# A nanobody against an ArnR1-like winged helix domain

The target is an ArnR1-like winged helix-turn-helix domain-containing protein from Methanomicrobia, possibly just one domain of it. The site is mostly helical, mixing acidic and hydrophobic side chains from both ends of the chain.

Target sequence: MAAKNERKLEVLKFVDQEGEVTSDQLVDTFGMEVHNARMQLQRYWQAGLLYRRMINRKMKQRAYKISEKGLDRISWLEENNQTFSARMRRIVKRMGKRMIT

Starting nanobody: QVKLEESGGGLVQAGGSLRLSCAASGSVRRIPVMGWFRQAPGKEREFVADISVYLGITYYADSVKGRFTIYRDNYKNTVYLQMNSLKPEDTAVYYCNARNPYRGEEYWGQGTQVTVSS

The predicted pose of the binder on its target:
């Protein structure tokens, strides 16, 4: 449960900070499988957290932008950030393990 | 290819302040974690501070908590380390580091010298 909320927050903030993203950018940034990235953005759009537009009709490629509801969801997730901090510290330590210990 | 350029190092008296900057550039612009490490002469490189770029979550080594602050500029893809109440033991080469833990990628800057005199 908490891990899904951390990923949701990170992805939503990524979309907000980039302005507009495609599923390929999720793959590139987060190492997601292509189908999972597409489904994640589709679910957020269906929930009203993102706007979308078609950018390549032949390939059915869409771009996604944060909505007002998405911004509110980001704020709510950030206010509950205490459940994330231990998990994020573990992620940061794992990448820098040999330098810390 | 990501390139990291540090700046802001120099000589400062104990009790003083410095602000380090790390500008990220290159073909890979989406780096989820950035941070600072330091290495004093004759010692191993040690962790100083990290920031999760998109989450804004920060993490500090115990030795710098309350004195150092890491933050980013959303518009310039630049991460800063504000160093206050500097001590002679803070003397080191400070390295910018960028990591993508999801892809197993890591990048280092060239380093910038910080010298704190008593």
């Amino acid at each position: 449960m908490a891990a899904k909320n951390e990923r949701k927050l990170e992805v939503l903030k990524f979309v907000d900070q980039e302005g507009e993203v495609t599923s390929d950018q999720l793959v590139d940034t987060f190492g997601m499988e292509v189908h999972n990235a597409r489904m994640q953005l589709q679910r957020y759009w269906q929930a009203g957290l993102l706007y979308r537009r078609m950018i390549n009709r032949k390939m059915k490629q869409r771009a996604y932008k944060i909505s007002e509801k998405g911004l509110d969801r980001i704020s709510w997730l950030e206010e509950n950030n205490q459940t994330f901090s231990a998990r994020m510290r573990r992620i940061v330590k794992r990448m820098g393990k040999r330098m810390i210990t | 290819q990501v390139k990291l350029e540090e700046s802001g190092g120099g000589l400062v008296q104990a009790g003083g302040s410095l602000r380090l900057s790390c500008a990220a550039s290159g073909s890979v612009r989406r780096i989820p974690v950035m941070g600072w490490f330091r290495q004093a002469p004759g010692k191993e490189r040690e962790f100083v501070a990290d920031i999760s770029v998109y989450l804004g979550i920060t993490y500090y080594a115990d030795s710098v908590k309350g004195r150092f602050t890491i933050y980013r500029d959303n518009y310039k893809n630049t991460v800063y380390l504000q160093m206050n109440s500097l001590k002679p033991e803070d003397t080191a080469v400070y390295y910018c580091n960028a990591r993508n833990p999801y892809r197993g990628e890591e990048y280092w800057g060239q380093g910038t010298q910080v010298t704190v005199s008593s």

All structures and outcomes here are model predictions, not experimental measurements. Numbering runs sequentially along each chain rather than following an antibody scheme. Each round tests substitutions against the current lead, initially the starting nanobody.

## CDR2 and CDR3 near the target's C-terminal helix

Q: If the I57L variant were made, would it lose grip on the target?

A: Yes, its predicted grip loosens. In CDR2, the binder's Ile57 rests against target Met88, whereas the leucine variant has no reliable placement. Both residues are hydrophobic, so branching may matter. Ile57 stays.

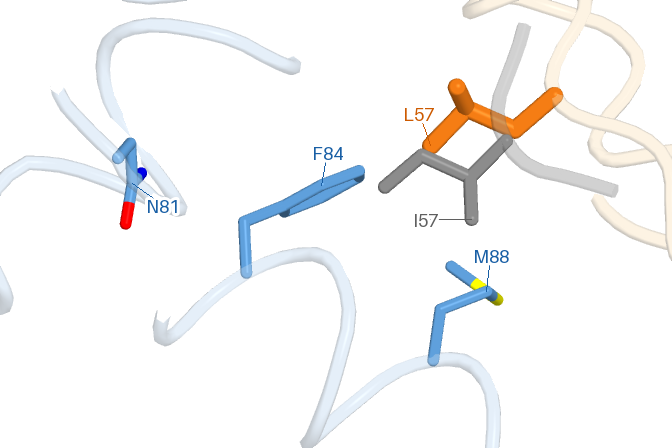
I57L near target Asn81, Phe84 and Met88, with the old side chain gray, the new one orange and target residues blue. In every panel, a dashed line is a polar contact in that particular model; the text goes by what most predictions agree on, which may be fewer bonds.

Q: True or false: the E106L variant binds less tightly than the current lead.

A: True, it is predicted to bind less tightly. The binder's Glu106, in CDR3, has no lasting target contact, yet leucine leaves the pose uncertain. The contacts do not explain why, and Glu106 stays.

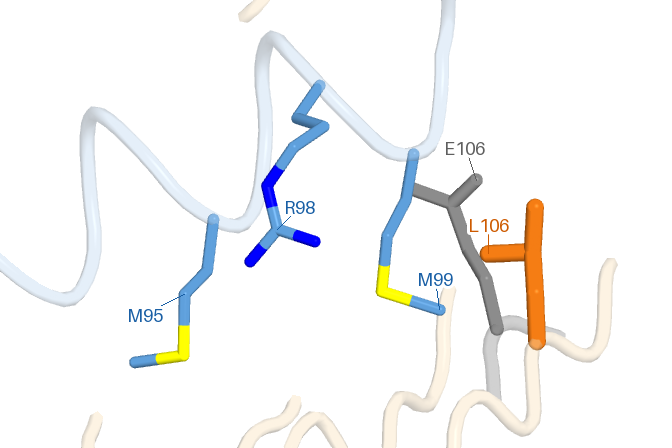
E106L near target Met95, Arg98 and Met99.

## The CDR1 loop

Q: Tighter or looser binding after V33L?

A: Tighter, by prediction. The binder's Val33 lies against target Val92, and leucine keeps that partner. Its extra carbon probably fills this hydrophobic spot more fully. The variant becomes the current lead.

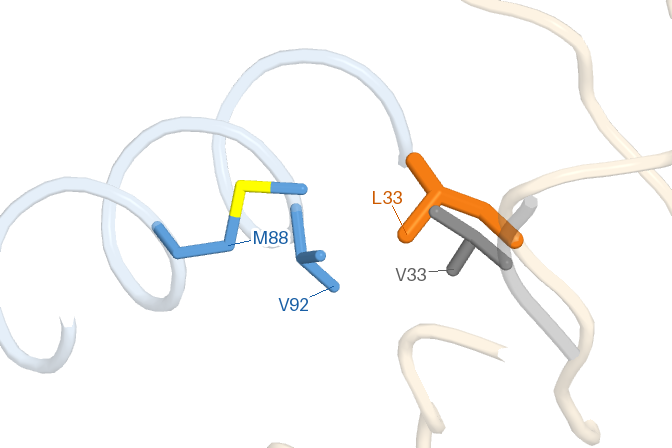
V33L near target Met88 and Val92.

Q: Would P32I cost the binder some of its grip?

A: No, the modelled grip tightens, and P32I is carried forward. The binder's Pro32 only grazes target Glu10 and Thr29, while isoleucine settles against target Phe30, a suitable nonpolar partner.

Elsewhere, binder Arg29 gains a salt bridge to target Glu18, and binder Leu33 reaches target Phe84. The binder's Leu55 and Ile57 leave target Met88, and its Tyr54 loses a backbone hydrogen bond to target Gln17. The benefit may therefore involve a wider reseating.

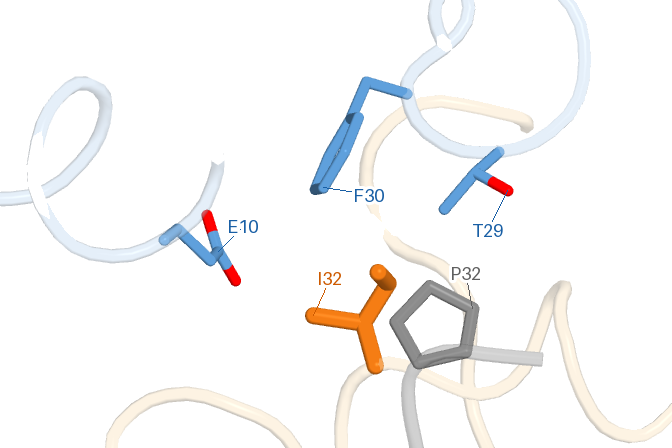
P32I near target Glu10, Thr29 and Phe30.

## Around target Glu10 and Phe84

Q: True or false: Y102R weakens binding relative to the current lead.

A: True, predicted binding is far weaker, so Tyr102 stays. This CDR3 tyrosine lies against target Arg7, Glu10 and Phe30 and hydrogen-bonds to Glu10. Arginine forms a salt bridge with Glu10 but brings its positive charge close to target Arg7 and Arg87. Repulsion and the missing ring probably outweigh the new ion pair.

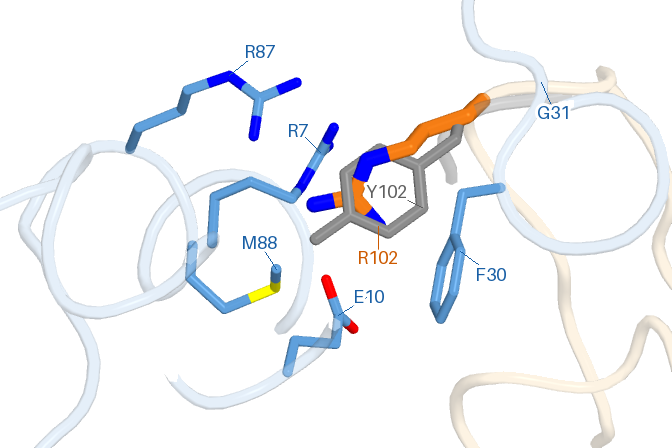
Y102R near target Arg7, Glu10, Phe30 and Arg87.

Q: Is binding tighter or looser after Y59R/R99K?

A: Tighter in the model, and both substitutions join the current lead. In CDR2, the binder's Tyr59 touches target Phe84 and Val92, and arginine keeps only Phe84. In CDR3, its Arg99 just brushes target Val92, while lysine lies against target Met95.

Binder Tyr54, Leu55 and Pro101 also gain target Phe30, Phe84 and Val92, respectively, while binder Phe37 and Tyr102 lose target Gly96 and Arg7. Neither substitution can be credited alone.

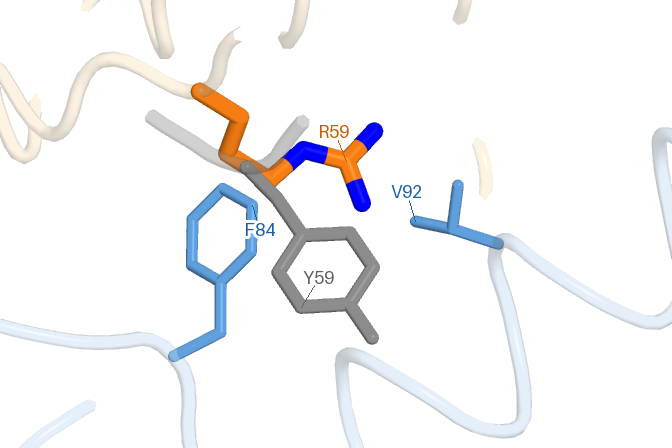
Y59R near target Phe84 and Val92.

Q: If the R59G variant were made, would its hold slip?

A: Yes, its hold is expected to loosen. The binder's Arg59 leans on target Phe84, whereas glycine makes no lasting contact, and binder Tyr54 loses target Phe30. Covering the Phe84 ring seems useful, and Arg59 stays.

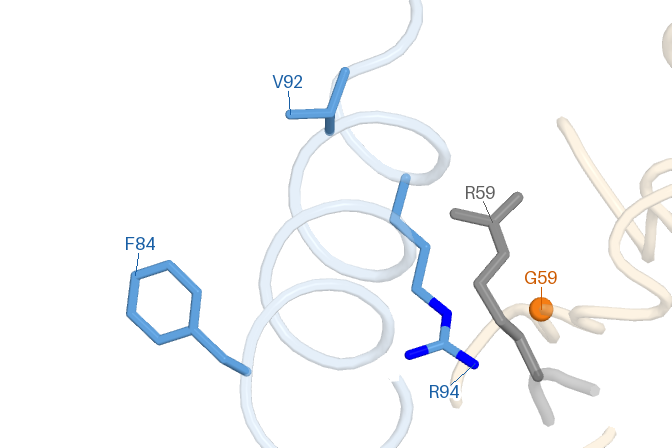
R59G near target Phe84, Val92 and Arg94.

Q: True or false: the L55S variant binds less tightly than the current lead.

A: True, according to the prediction. The binder's Leu55, in CDR2, nestles among target Glu6, Leu9, Glu10 and Phe84. Serine reaches only Leu9, and binder Leu33 loses target Val92. A small polar side chain probably leaves this space underfilled, so leucine stays.

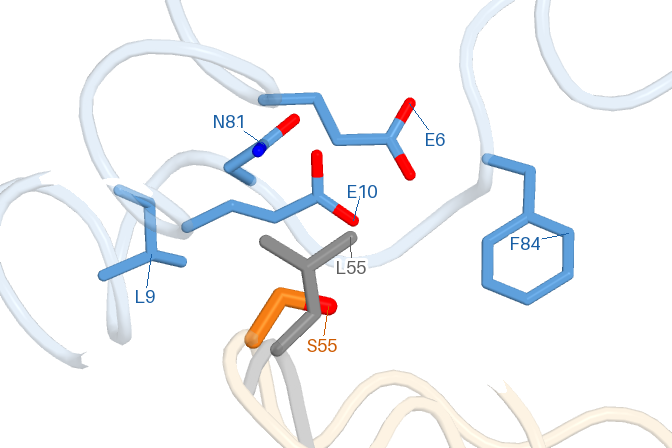
L55S near target Glu6, Leu9, Glu10 and Phe84.

## From target Thr29 across to Val92

Q: Tighter or looser binding after R29G?

A: Neither, really, as predicted binding is about equal. The binder's Arg29, in CDR1, forms a salt bridge with target Glu18 and a backbone hydrogen bond to target Thr29. Glycine merely grazes Thr29, suggesting these contacts add little overall. The current lead is unchanged.

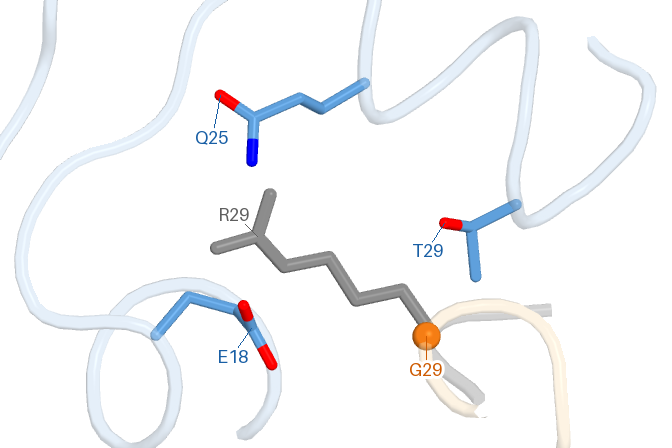
R29G near target Glu18, Gln25 and Thr29.

Q: Would the N100Q variant lose grip on the target?

A: Yes, its computed grip is far looser. In CDR3, the binder's Asn100 hydrogen-bonds to the backbone of target Thr29, while the glutamine variant finds no dependable pose. The same amide set one carbon farther out may no longer fit. Asn100 stays.

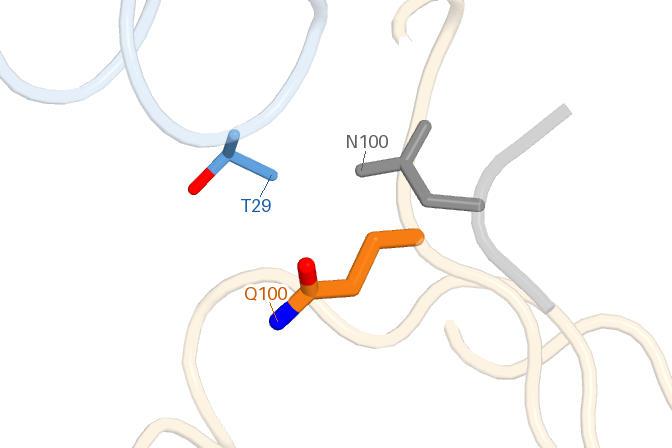
N100Q near target Thr29, with the variant laid onto the earlier design's pose.

Q: True or false: R59K gives weaker binding than the current lead.

A: True, the model has it binding less tightly. Lysine trades the arginine's contact with target Phe84 for one with target Arg89. The binder's Ser52 and Leu33 also lose Phe84, and Leu33 loses target Val92. Charge alone seems insufficient, and arginine's flat tip may suit the ring better. Arg59 stays.

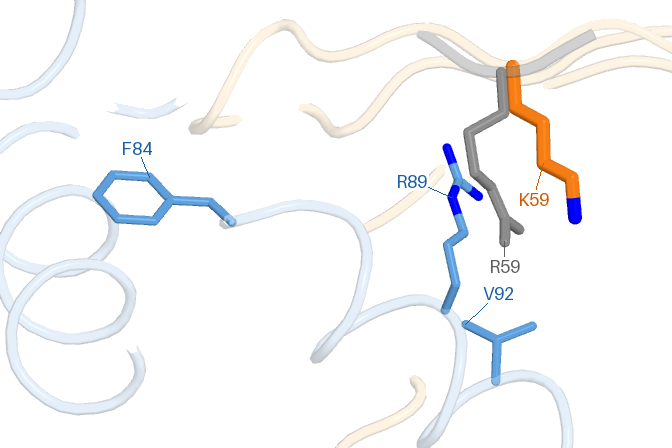
R59K near target Phe84, Arg89 and Val92.

Q: Does P101N make binding tighter or looser?

A: Much looser, by prediction. The binder's Pro101, in CDR3, sits against target Ile91, Val92 and Met95, and with asparagine the complex has no trustworthy pose. A polar amide probably suits this greasy patch poorly, and proline may also brace the loop. Pro101 stays.

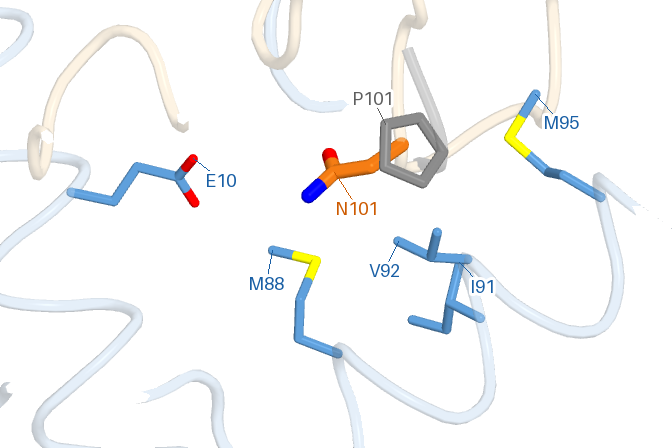
P101N near target Ile91, Val92 and Met95, with the variant laid onto the earlier design's pose.

## The CDR loops along the target's N-terminal helix

Q: If the L33E/L55W variant were made, would it lose grip?

A: Yes, the predicted grip loosens greatly, and both leucines stay. The binder's Leu33 touches target Phe84 and Val92, and its Leu55 touches target Glu6, Leu9, Glu10 and Phe84. The variant cannot be placed with confidence. Glutamate may bury a charge and tryptophan may crowd its neighbors, but their effects cannot be separated.

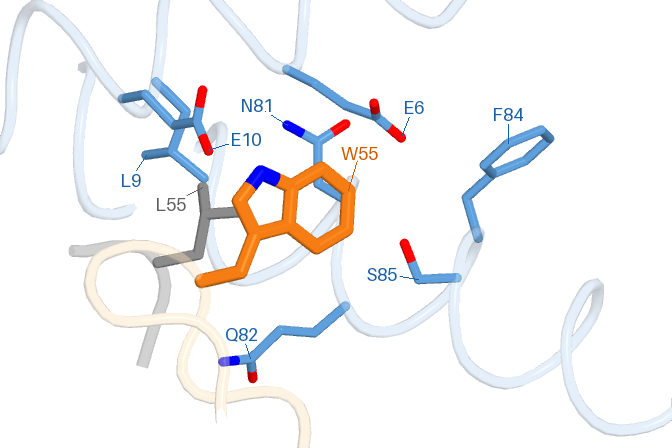
L55W near target Glu6, Leu9, Glu10 and Phe84.

Q: True or false: the L55A/K99R variant binds less tightly than the current lead.

A: True, modelled binding is far weaker, and neither substitution is kept. Of the target partners of binder Leu55, alanine retains only Leu9. Binder Lys99 touches target Met95, but arginine there has no stable partner. Binder Leu33 also loses target Phe84 and Val92. The shrinkage at position 55 echoes L55S, though either substitution could contribute.

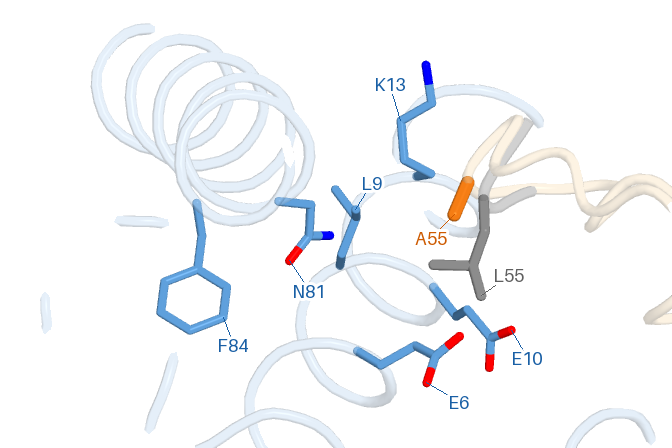
L55A near target Glu6, Leu9, Glu10 and Phe84.

Q: Tighter or looser binding after R29W?

A: Neither, with predicted binding roughly unchanged. Tryptophan gives up the salt bridge to target Glu18, keeps the backbone hydrogen bond to target Thr29 and adds a hydrogen bond to target Asp28. Together with R29G, this suggests a tolerant position. Binder Arg29 stays.

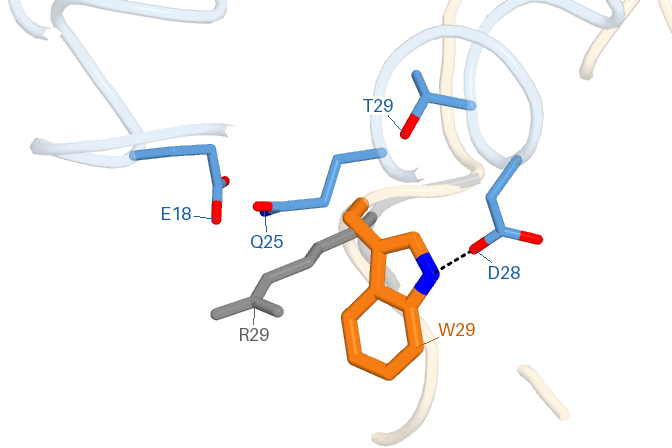
R29W near target Glu18, Asp28 and Thr29.

Q: Would Y54M loosen the binder's grip?

A: Yes, the expected grip is looser. The binder's Tyr54, in CDR2, spreads across target Glu10, Lys13, Phe14, Gln17 and Phe30. Methionine keeps only Glu10 and Phe14, so a broad ring probably covers this surface better than a slim chain. Tyr54 stays.

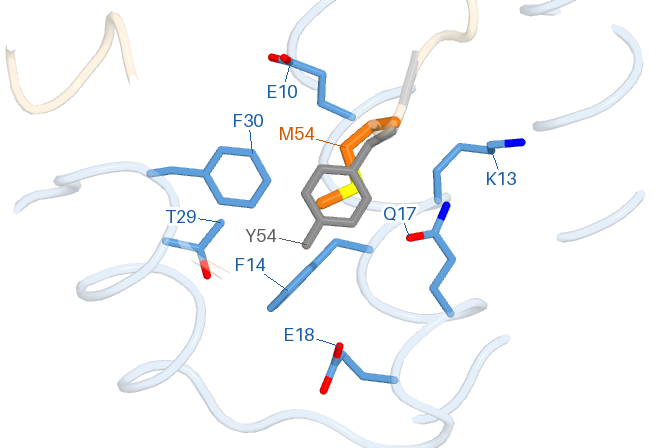
Y54M near target Glu10, Lys13, Phe14, Gln17 and Phe30.

## The whole interface

The best design carries P32I/V33L/Y59R/R99K. It is predicted to bind far better than the starting nanobody, with a confidently modelled interface.

Final nanobody: QVKLEESGGGLVQAGGSLRLSCAASGSVRRIILMGWFRQAPGKEREFVADISVYLGITRYADSVKGRFTIYRDNYKNTVYLQMNSLKPEDTAVYYCNAKNPYRGEEYWGQGTQVTVSS

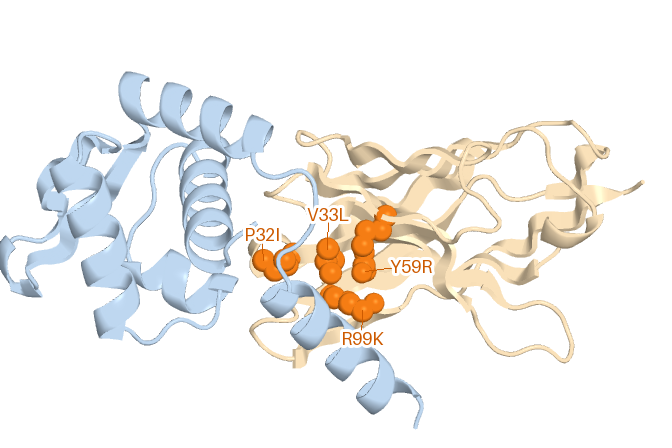
The final complex, with the target pale blue, the binder pale orange and side chains that differ from the start as orange spheres.

The predictions favor well-fitted hydrophobic side chains on the binder: Ile32 against target Phe30, Leu33 against Phe84 and Val92, Leu55 beside Leu9 and Phe84, Ile57 along Gln82 to Phe84, and Pro101 on Ile91, Val92 and Met95. They favor tyrosines at binder positions 54 and 102, around target Glu10 and Phe30, and the short amide of binder Asn100 for the target's Thr29 backbone. Binder Arg59 suits target Phe84 better than lysine or glycine does, while the value of Lys99 is never isolated. Binder position 29 accepts very different side chains.

The predictions argue against positive charge at binder position 102, a small residue at 55, a polar amide at 101 and leucine at 106. Even the conservative swaps I57L, R59K and N100Q lower predicted binding, so shape appears to matter here alongside chemical class.